Student: The site on this target, a thioredoxin-like fold domain-containing protein from Actinomycetota, has an arginine in a loop with a tryptophan nearby. Here is the target: MTSGSGDLGSAPLPPLCTDDHVRGPATGSAVIEYADFECPFCAALHLRLKDRPLHVAFRHFPVRSSHPRAWAAACAAEAAALQGKFWEMHDSLFGDQGRLEDPHLWARAAALGIDLERFDSDRRSDAVSERVRRDFQAGVRAGVVTTPTLFADAQMHAGRIDSATLDALALAERTAR

And the starting 63-residue minibinder: MRESFAEVADRIRRRLLRNPARARRGLAVLREMVKLGMLSPALLAHFERELAKLPDGDDDDAR

Predicted complex (target, then binder):
């Protein structure tokens, strides 16, 4: 059995899973992001990632003592995912981090045209909360202690992840093949 | 065999002892682990007492 010890600076890239939420070019290098929808640094990274040719997998790492609505926002994104709208909800949540209460989550779902009764049931379901818990558990095992954290090309990048870092990751991933 | 979550939490504690500027963020993660049933409240309380001897957050008068 492969050991998944996620020490900083030496951990191999965690593997992509078939049920990861991925976007970006399939030919781009894989980047795994652990993030929290209430974290301002995660919203900043979201804007920087949108413009780059990286194949990004998003994983939840909500920390409720710091971000009281982060868990509920993660569950809303997973509920939207069950109706094929993960990335649309993801972008909506990062676009306005000040409005994460239940009526705001309903309004976002309505704007995306998804079934609201199903959305409301799913975001409270055990299946959705288990997915969020699974992502958090994998994150702590991989060594995540702050958000955002990116794993790319056998390296862990945490906290300040600026444009120069992302440009280097895009170039390194292409040349490392 | 995989690390237990108690061993993961202890690894976090050891990093915080070596880098106290991150104590607030590390404690927040440990608290989330308790909420999820990954770590006992008694073990967290023990870690909190040890970590309370460290300097507080890096946004205070941290120099």
């Amino acid at each position: 059995m492969t050991s998944g010890s996620g020490d900083l600076g030496s951990a191999p890239l965690p593997p992509l899973c078939t049920d990861d939420h991925v976007r970006g070019p399939a030919t781009g290098s894989a980047v795994i992001e652990y993030a929290d929808f209430e974290c301002p640094f995660c919203a900043a990274l979201h804007l920087r990632l949108k413009d780059r040719p990286l194949h990004v997998a998003f994983r939840h790492f909500p920390v409720r003592s710091s971000h009281p609505r982060a868990w509920a926002a993660a569950c809303a994104a997973e509920a939207a995912a069950l109706q094929g709208k993960f990335w649309e909800m993801h972008d909506s949540l990062f676009g306005d981090q000040g409005r994460l209460e239940d009526p705001h989550l309903w309004a976002r779902a309505a704007a995306l045209g998804i079934d609201l009764e199903r959305f409301d049931s799913d975001r409270r379901s055990d299946a959705v909360s288990e997915r969020v818990r699974r992502d958090f558990q994998a994150g702590v095992r991989a060594g995540v202690v702050t958000t955002p954290t990116l794993f790319a090309d056998a390296q862990m990048h945490a906290g300040r992840i600026d444009s120069a870092t992302l440009d280097a990751l895009a170039l390194a991933e292409r040349t490392a093949r | 065999m995989r690390e237990s979550f108690a061993e993961v939490a202890d690894r976090i504690r050891r990093r915080l002892l070596r880098n106290p500027a991150r104590a607030r963020r590390g404690l927040a993660v440990l608290r989330e682990m308790v909420k999820l049933g990954m770590l006992s409240p008694a073990l967290l309380a023990h870690f909190e007492r040890e970590l309370a001897k460290l300097p507080d957050g890096d946004d205070d008068d941290a120099r």

How do they meet?

Tutor: All structures and outcomes here are computed, not measured in an assay. That arginine is the target's Arg64, which forms a salt bridge with Glu32 of the binder's second helix. This helix also covers the target's Phe61, Trp71 and Phe136, while the binder's first helix lies along the target's Val140, Arg141 and Val145. This design is our initial baseline.

Student: What happens with R2H/E3Q/F5M/E32Q?

Tutor: It is predicted to bind much more weakly. Binder Gln32, being neutral, gives up the salt bridge and backbone hydrogen bond with target Arg64 and bonds to the backbone of target Pro62 instead. In the binder's first helix, Met5 misses the target Val140 that Phe5 reached, and binder His2 leaves target Arg141. Binder Gln3 keeps its backbone bond. The lost charge pair is a plausible cause, but the edits come together.

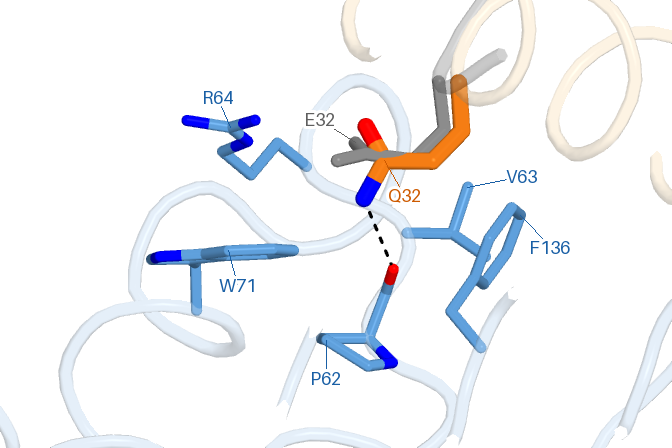
E32Q is shown with target Pro62, Val63 and Arg64, with the old side chain gray, the new one orange and target residues blue. Dashes in these pictures mark polar contacts in a single prediction; the text goes by what most predictions agree on, which may be fewer bonds.

Student: And E3K/R11A/R25Q/M33V?

Tutor: The modelled interface deteriorates sharply. Binder Ala11 cannot make the hydrogen bond that Arg11 gave to the backbone of target Arg141, and binder Glu32 loses touch with target Val63. Binder Lys3 keeps its backbone bond, Gln25 settles against target Thr146, and binder Val33 adds target Val140 to its contacts. Extra contacts evidently don't guarantee a better candidate.

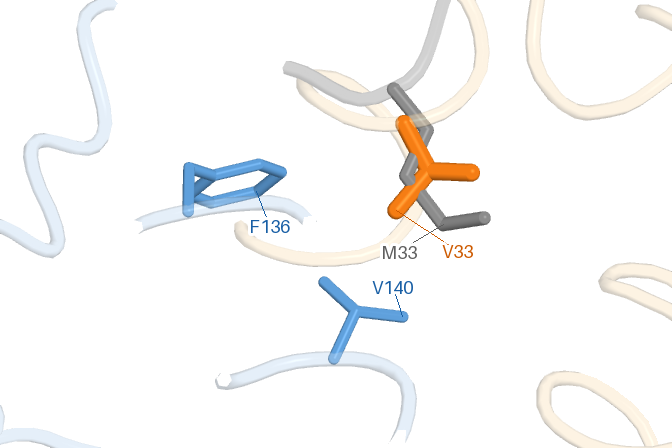
M33V is shown with target Phe136 and Val140.

Student: What does R22F do alone?

Tutor: It is predicted to bind more tightly. Arg22, in the binder's second helix, had no lasting contact, whereas Phe22 rests on target Val145. An aromatic ring probably covers that nonpolar side chain better than a flexible, charged arginine does. This candidate becomes the baseline.

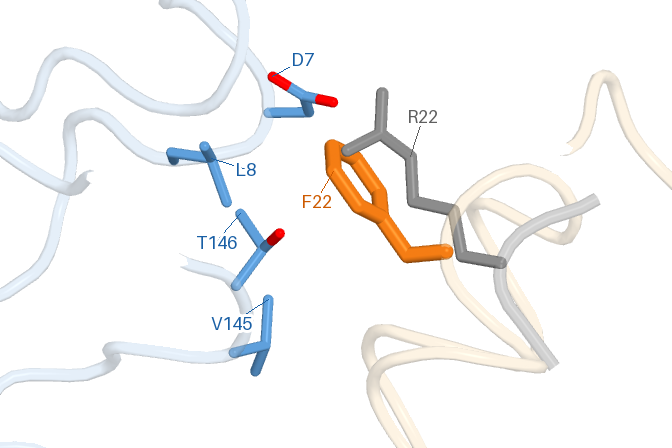
R22F is shown with target Leu8, Val145 and Thr146.

Student: How does I12F/A28L/V29Y/R31K fare?

Tutor: It is strongly disfavored by the calculation, which finds no reliable placement for it. In the baseline, binder Ile12 and Val29 both lean on target Val145, and Val29 also meets target Phe61. Aromatic rings may crowd that space. Binder positions 28 and 31 only graze the loop around target Ser65.

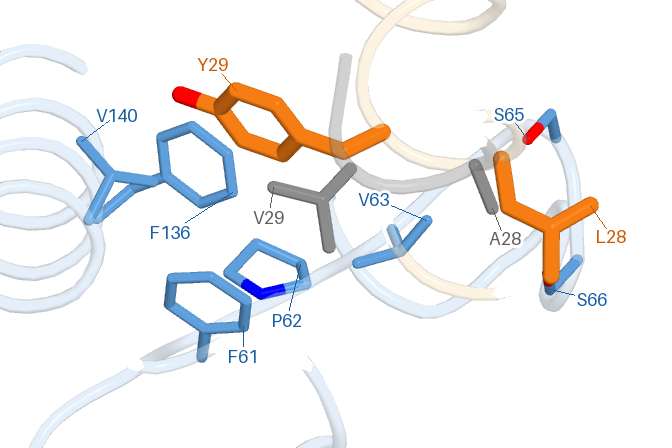
V29Y and A28L, laid onto the earlier pose, are shown with target Phe61, Val63 and Ser65.

Student: What about R2T/R15Q/V29I/L36G?

Tutor: This is a far poorer predicted binder, with no dependable binding arrangement. Glycine removes the side chain that binder Leu36 laid on target Trp71 and Phe136, and it tends to loosen helices. The binder also exchanges Arg2, beside target Arg141, and Arg15, bonded to the backbone of target Gly143, and enlarges Val29. No one edit can be blamed.

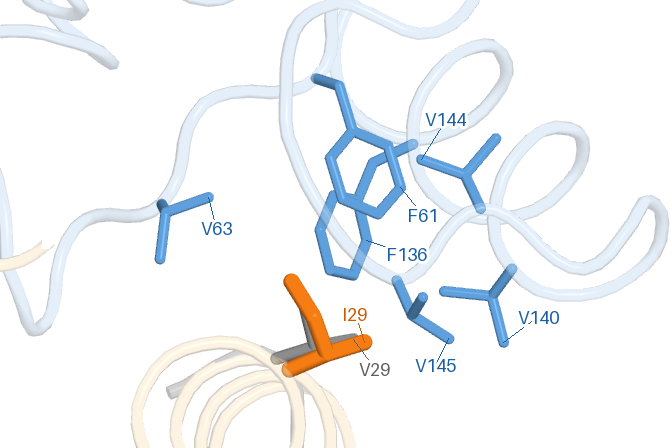
V29I is shown with target Phe61, Phe136 and Val145.

Student: And F5L/A28M/E32I/K35R?

Tutor: The calculation heavily disfavors it and leaves its position uncertain. Binder Ile32 has no charge to pair with target Arg64, which binder Lys35 also touched. Binder Leu5 offers less surface than the ring that spanned target Gln137, Val140 and Arg141, while binder Met28 adds bulk by the target's loop. Any of these could contribute.

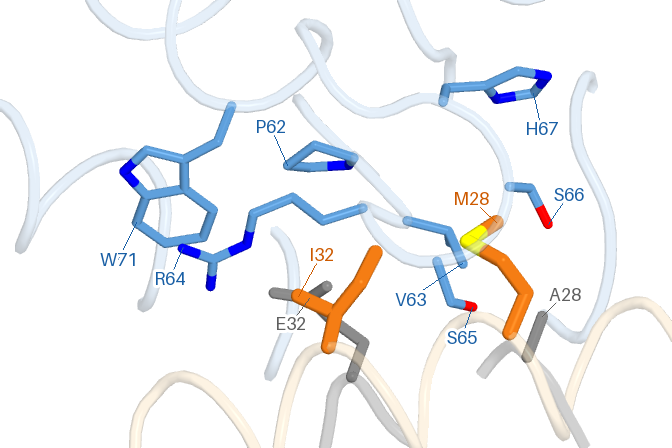
E32I and A28M, laid onto the earlier pose, are shown with target Val63, Arg64 and Ser65.

Student: What comes of A23R/K35I/M38L/L43T?

Tutor: The modelled interface improves. Binder Ile35 lies against target Arg64 as Lys35 did, but without a like charge, which may help. Leu38, in the loop after the binder's second helix, keeps target Gln137 and drops Met38's contact with target Phe136. Binder positions 23 and 43 make no steady contact before or after. The credit is shared, and all four edits enter the baseline.

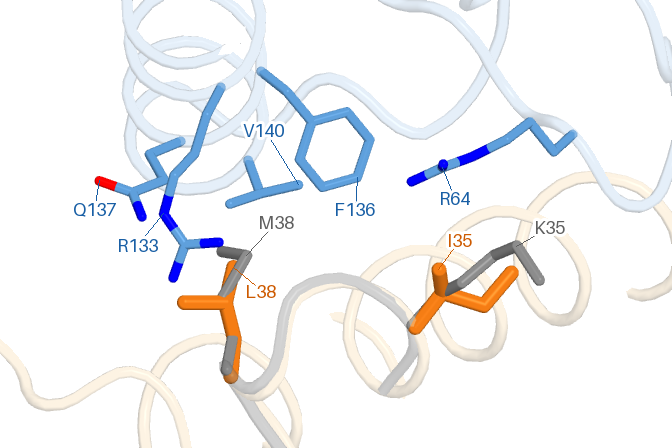
M38L and K35I are shown with target Arg64, Phe136 and Gln137.

Student: How about V8P/A28E/E32D/L38E?

Tutor: Predicted binding is much weaker, and no convincing complex emerges. Proline may distort the first helix where binder Val8 met target Val140 and Arg141. Binder Asp32 keeps its charge but may be too short to engage target Arg64 well. Binder Glu28 and Glu38 also put charges where nonpolar residues faced the target.

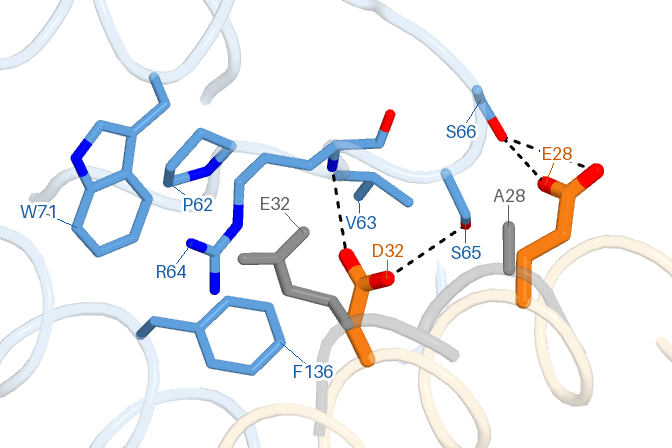
E32D and A28E are shown with target Val63, Arg64 and Ser65.

Student: And R2A/A28L/R31Q/L38R?

Tutor: It is a much poorer predicted binder. Binder Gln31 and Arg38 gain hydrogen bonds to target Ser65 and Gln137, respectively, while binder Ala2 and Leu28 only brush the surface. However, binder Ile35 leaves target Arg64, and binder Leu36 loses a backbone hydrogen bond to target Arg133. Perhaps the end of the second helix sits less snugly.

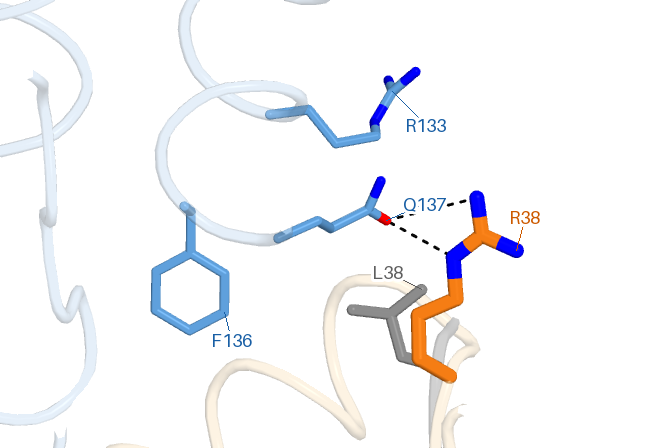
L38R is shown with target Arg133, Phe136 and Gln137.

Student: What does E32R do by itself?

Tutor: The modelled interface deteriorates greatly. Binder Arg32 loses both the salt bridge and the backbone bond with target Arg64, bonding to the backbone of target Pro62 as Gln32 did. The binder shifts: its Val29 gains target Val63 and Val140, but its Ile12 and Arg15 leave target Val145, and Arg15 releases target Gly143. This isolated edit suggests that glutamate's pairing with Arg64 helps position both helices.

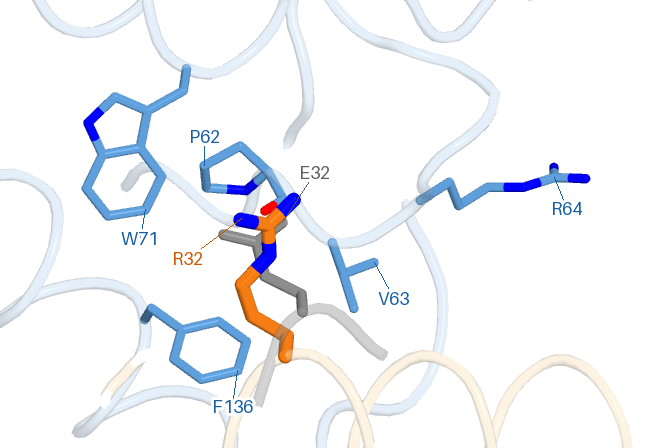
E32R is shown with target Pro62, Val63 and Arg64.

Student: What about F5I/R11L/R15F/M33P?

Tutor: It is predicted to bind far more weakly, without a trustworthy pose. Binder Leu11 and Phe15 cannot donate the hydrogen bonds their arginines gave to the target's backbone, and binder Ile5 lacks the broad ring of Phe5. Proline may also kink the second helix where binder Met33 covered target Phe136 and Val140.

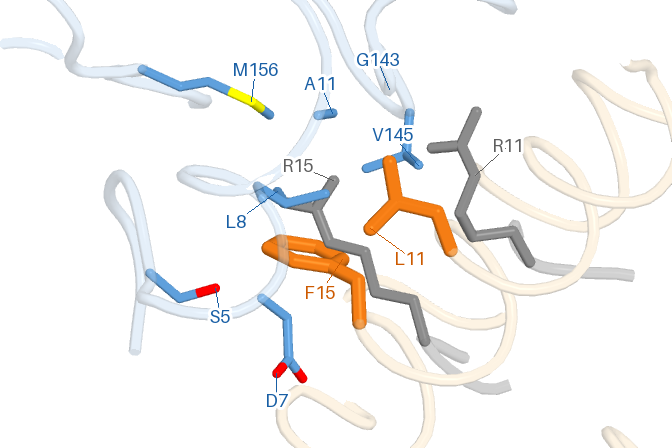
R11L and R15F are shown with target Leu8, Gly143 and Val145.

Student: And D61A?

Tutor: Predicted binding is about the same. This position in the binder's tail has no steady target contact with either side chain. Binder Arg15 and Phe22 lose contacts with target Val145 and Thr146, respectively, at no clear cost. The baseline stays.

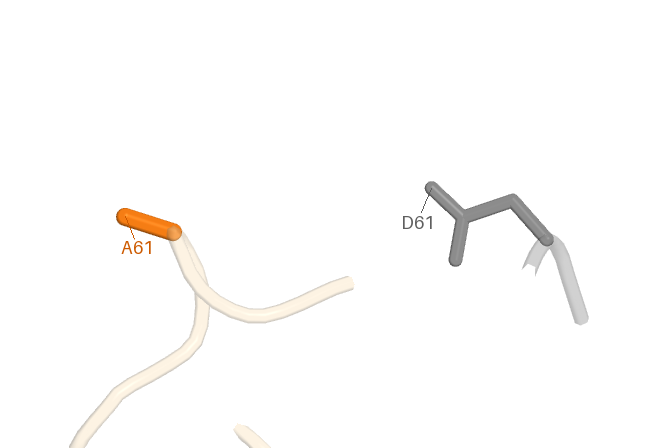
D61A is shown with the old binder laid onto the new pose and no target residue close enough to draw.

Student: How does E3Y/R31P/L36M/R63V turn out?

Tutor: It is strongly disfavored by the calculation, and the contacts don't explain why. Binder Tyr3 keeps the backbone bond to target Arg141, and binder Met36 still covers target Trp71 and Phe136 while adding packing against target Arg133. Binder Val63 stays clear of the target. Binder Pro31 still grazes target Ser65, but might strain the helix just before Glu32.

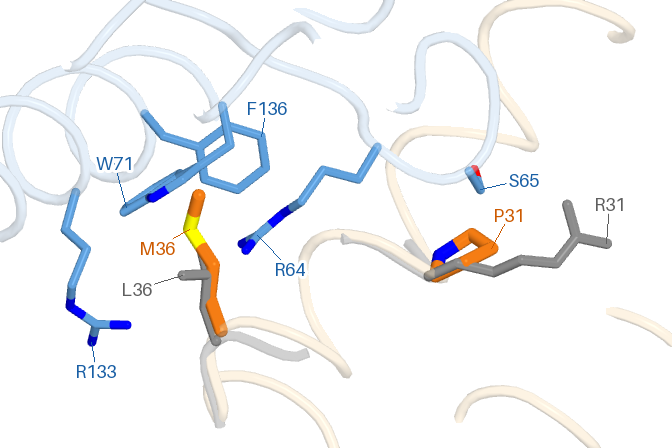
L36M and R31P are shown with target Ser65, Trp71, Arg133 and Phe136.

Student: What about H46R?

Tutor: The modelled interface is essentially unchanged. Neither side chain engages the target from this spot in the binder's third helix, so the baseline stands.

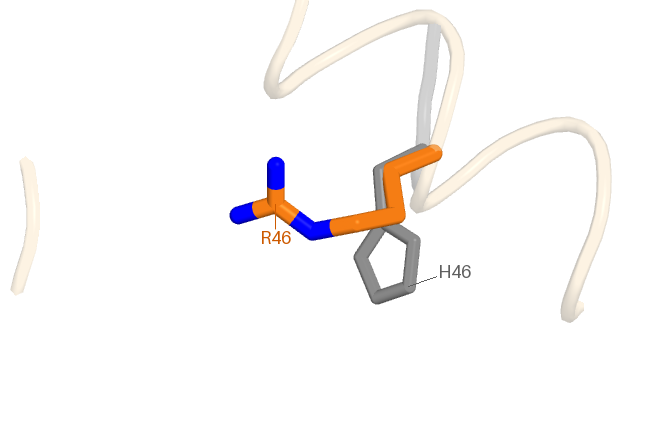
H46R is shown with no target residue close enough to draw.

Student: And I35L?

Tutor: The calculation shows no real preference. Binder Leu35 rests on target Arg64 just as Ile35 does, so either nonpolar shape seems acceptable. The baseline keeps isoleucine.

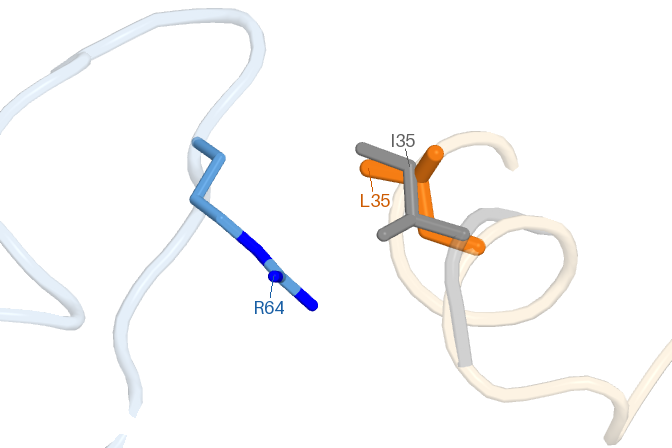
I35L is shown with target Arg64.

Student: What happens with M1R/R15V/H46R/D61A?

Tutor: It is a better predicted binder. In the binder's first helix, Val15 trades Arg15's contacts with target Gly143 and Val145 for nonpolar packing on target Leu8. Binder positions 1, 46 and 61 have no lasting contacts. H46R and D61A made little difference alone, so R15V is a plausible contributor, though it is never separated from M1R. All four edits are carried forward.

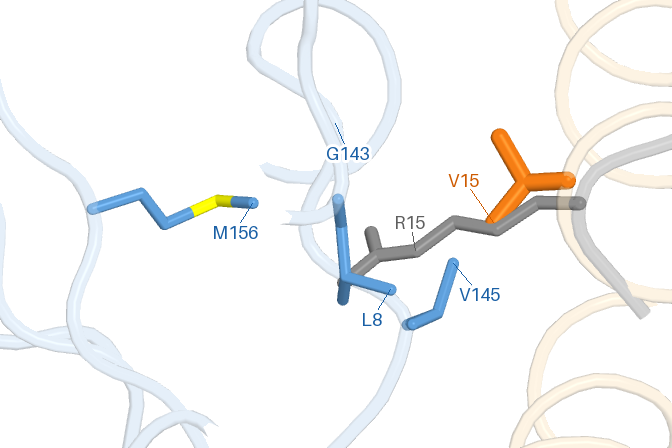
R15V is shown with target Leu8, Gly143 and Val145.

Student: Which design is best overall?

Tutor: That candidate, which is predicted to bind far more tightly than the starting design, with a confidently modelled interface. It carries M1R/R15V/R22F/A23R/K35I/M38L/L43T/H46R/D61A.

Its sequence is: RRESFAEVADRIRRVLLRNPAFRRRGLAVLREMVILGLLSPATLARFERELAKLPDGDDDAAR

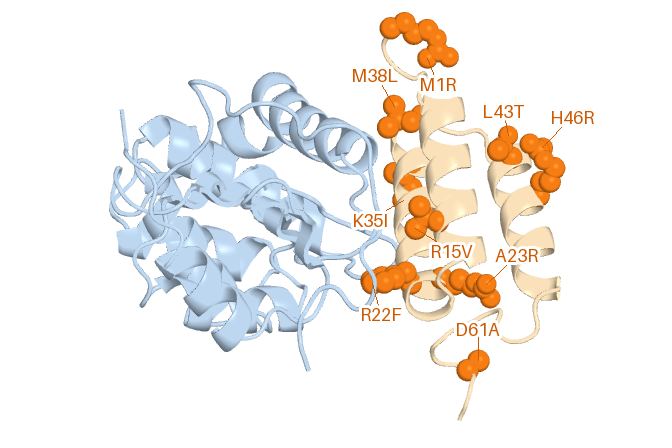
The whole final complex is shown with the target pale blue, the binder pale orange and side chains that differ from the start as orange spheres.

Student: So what does this target want from a binder?

Tutor: The predictions favor glutamate at binder position 32, facing target Arg64, and phenylalanine at binder position 22, over target Val145. Single edits support both.

With less direct evidence, they favor a nonpolar face: binder Phe5, Val8 and Ile12 around target Val140, and binder Val29, Met33 and Leu36 across the target's aromatic Phe61, Phe136 and Trp71. The best candidate also keeps binder Arg11 bonded to the backbone of target Arg141. It uses aliphatic side chains at binder positions 15, 35 and 38, beside target Leu8, Arg64 and Gln137, respectively.

Above all, the predictions argue against reversing the charge at binder position 32. Prolines in the contacting helices, glycine at binder position 36 and larger residues at 28 or 29 also look risky, although they appear only alongside other edits.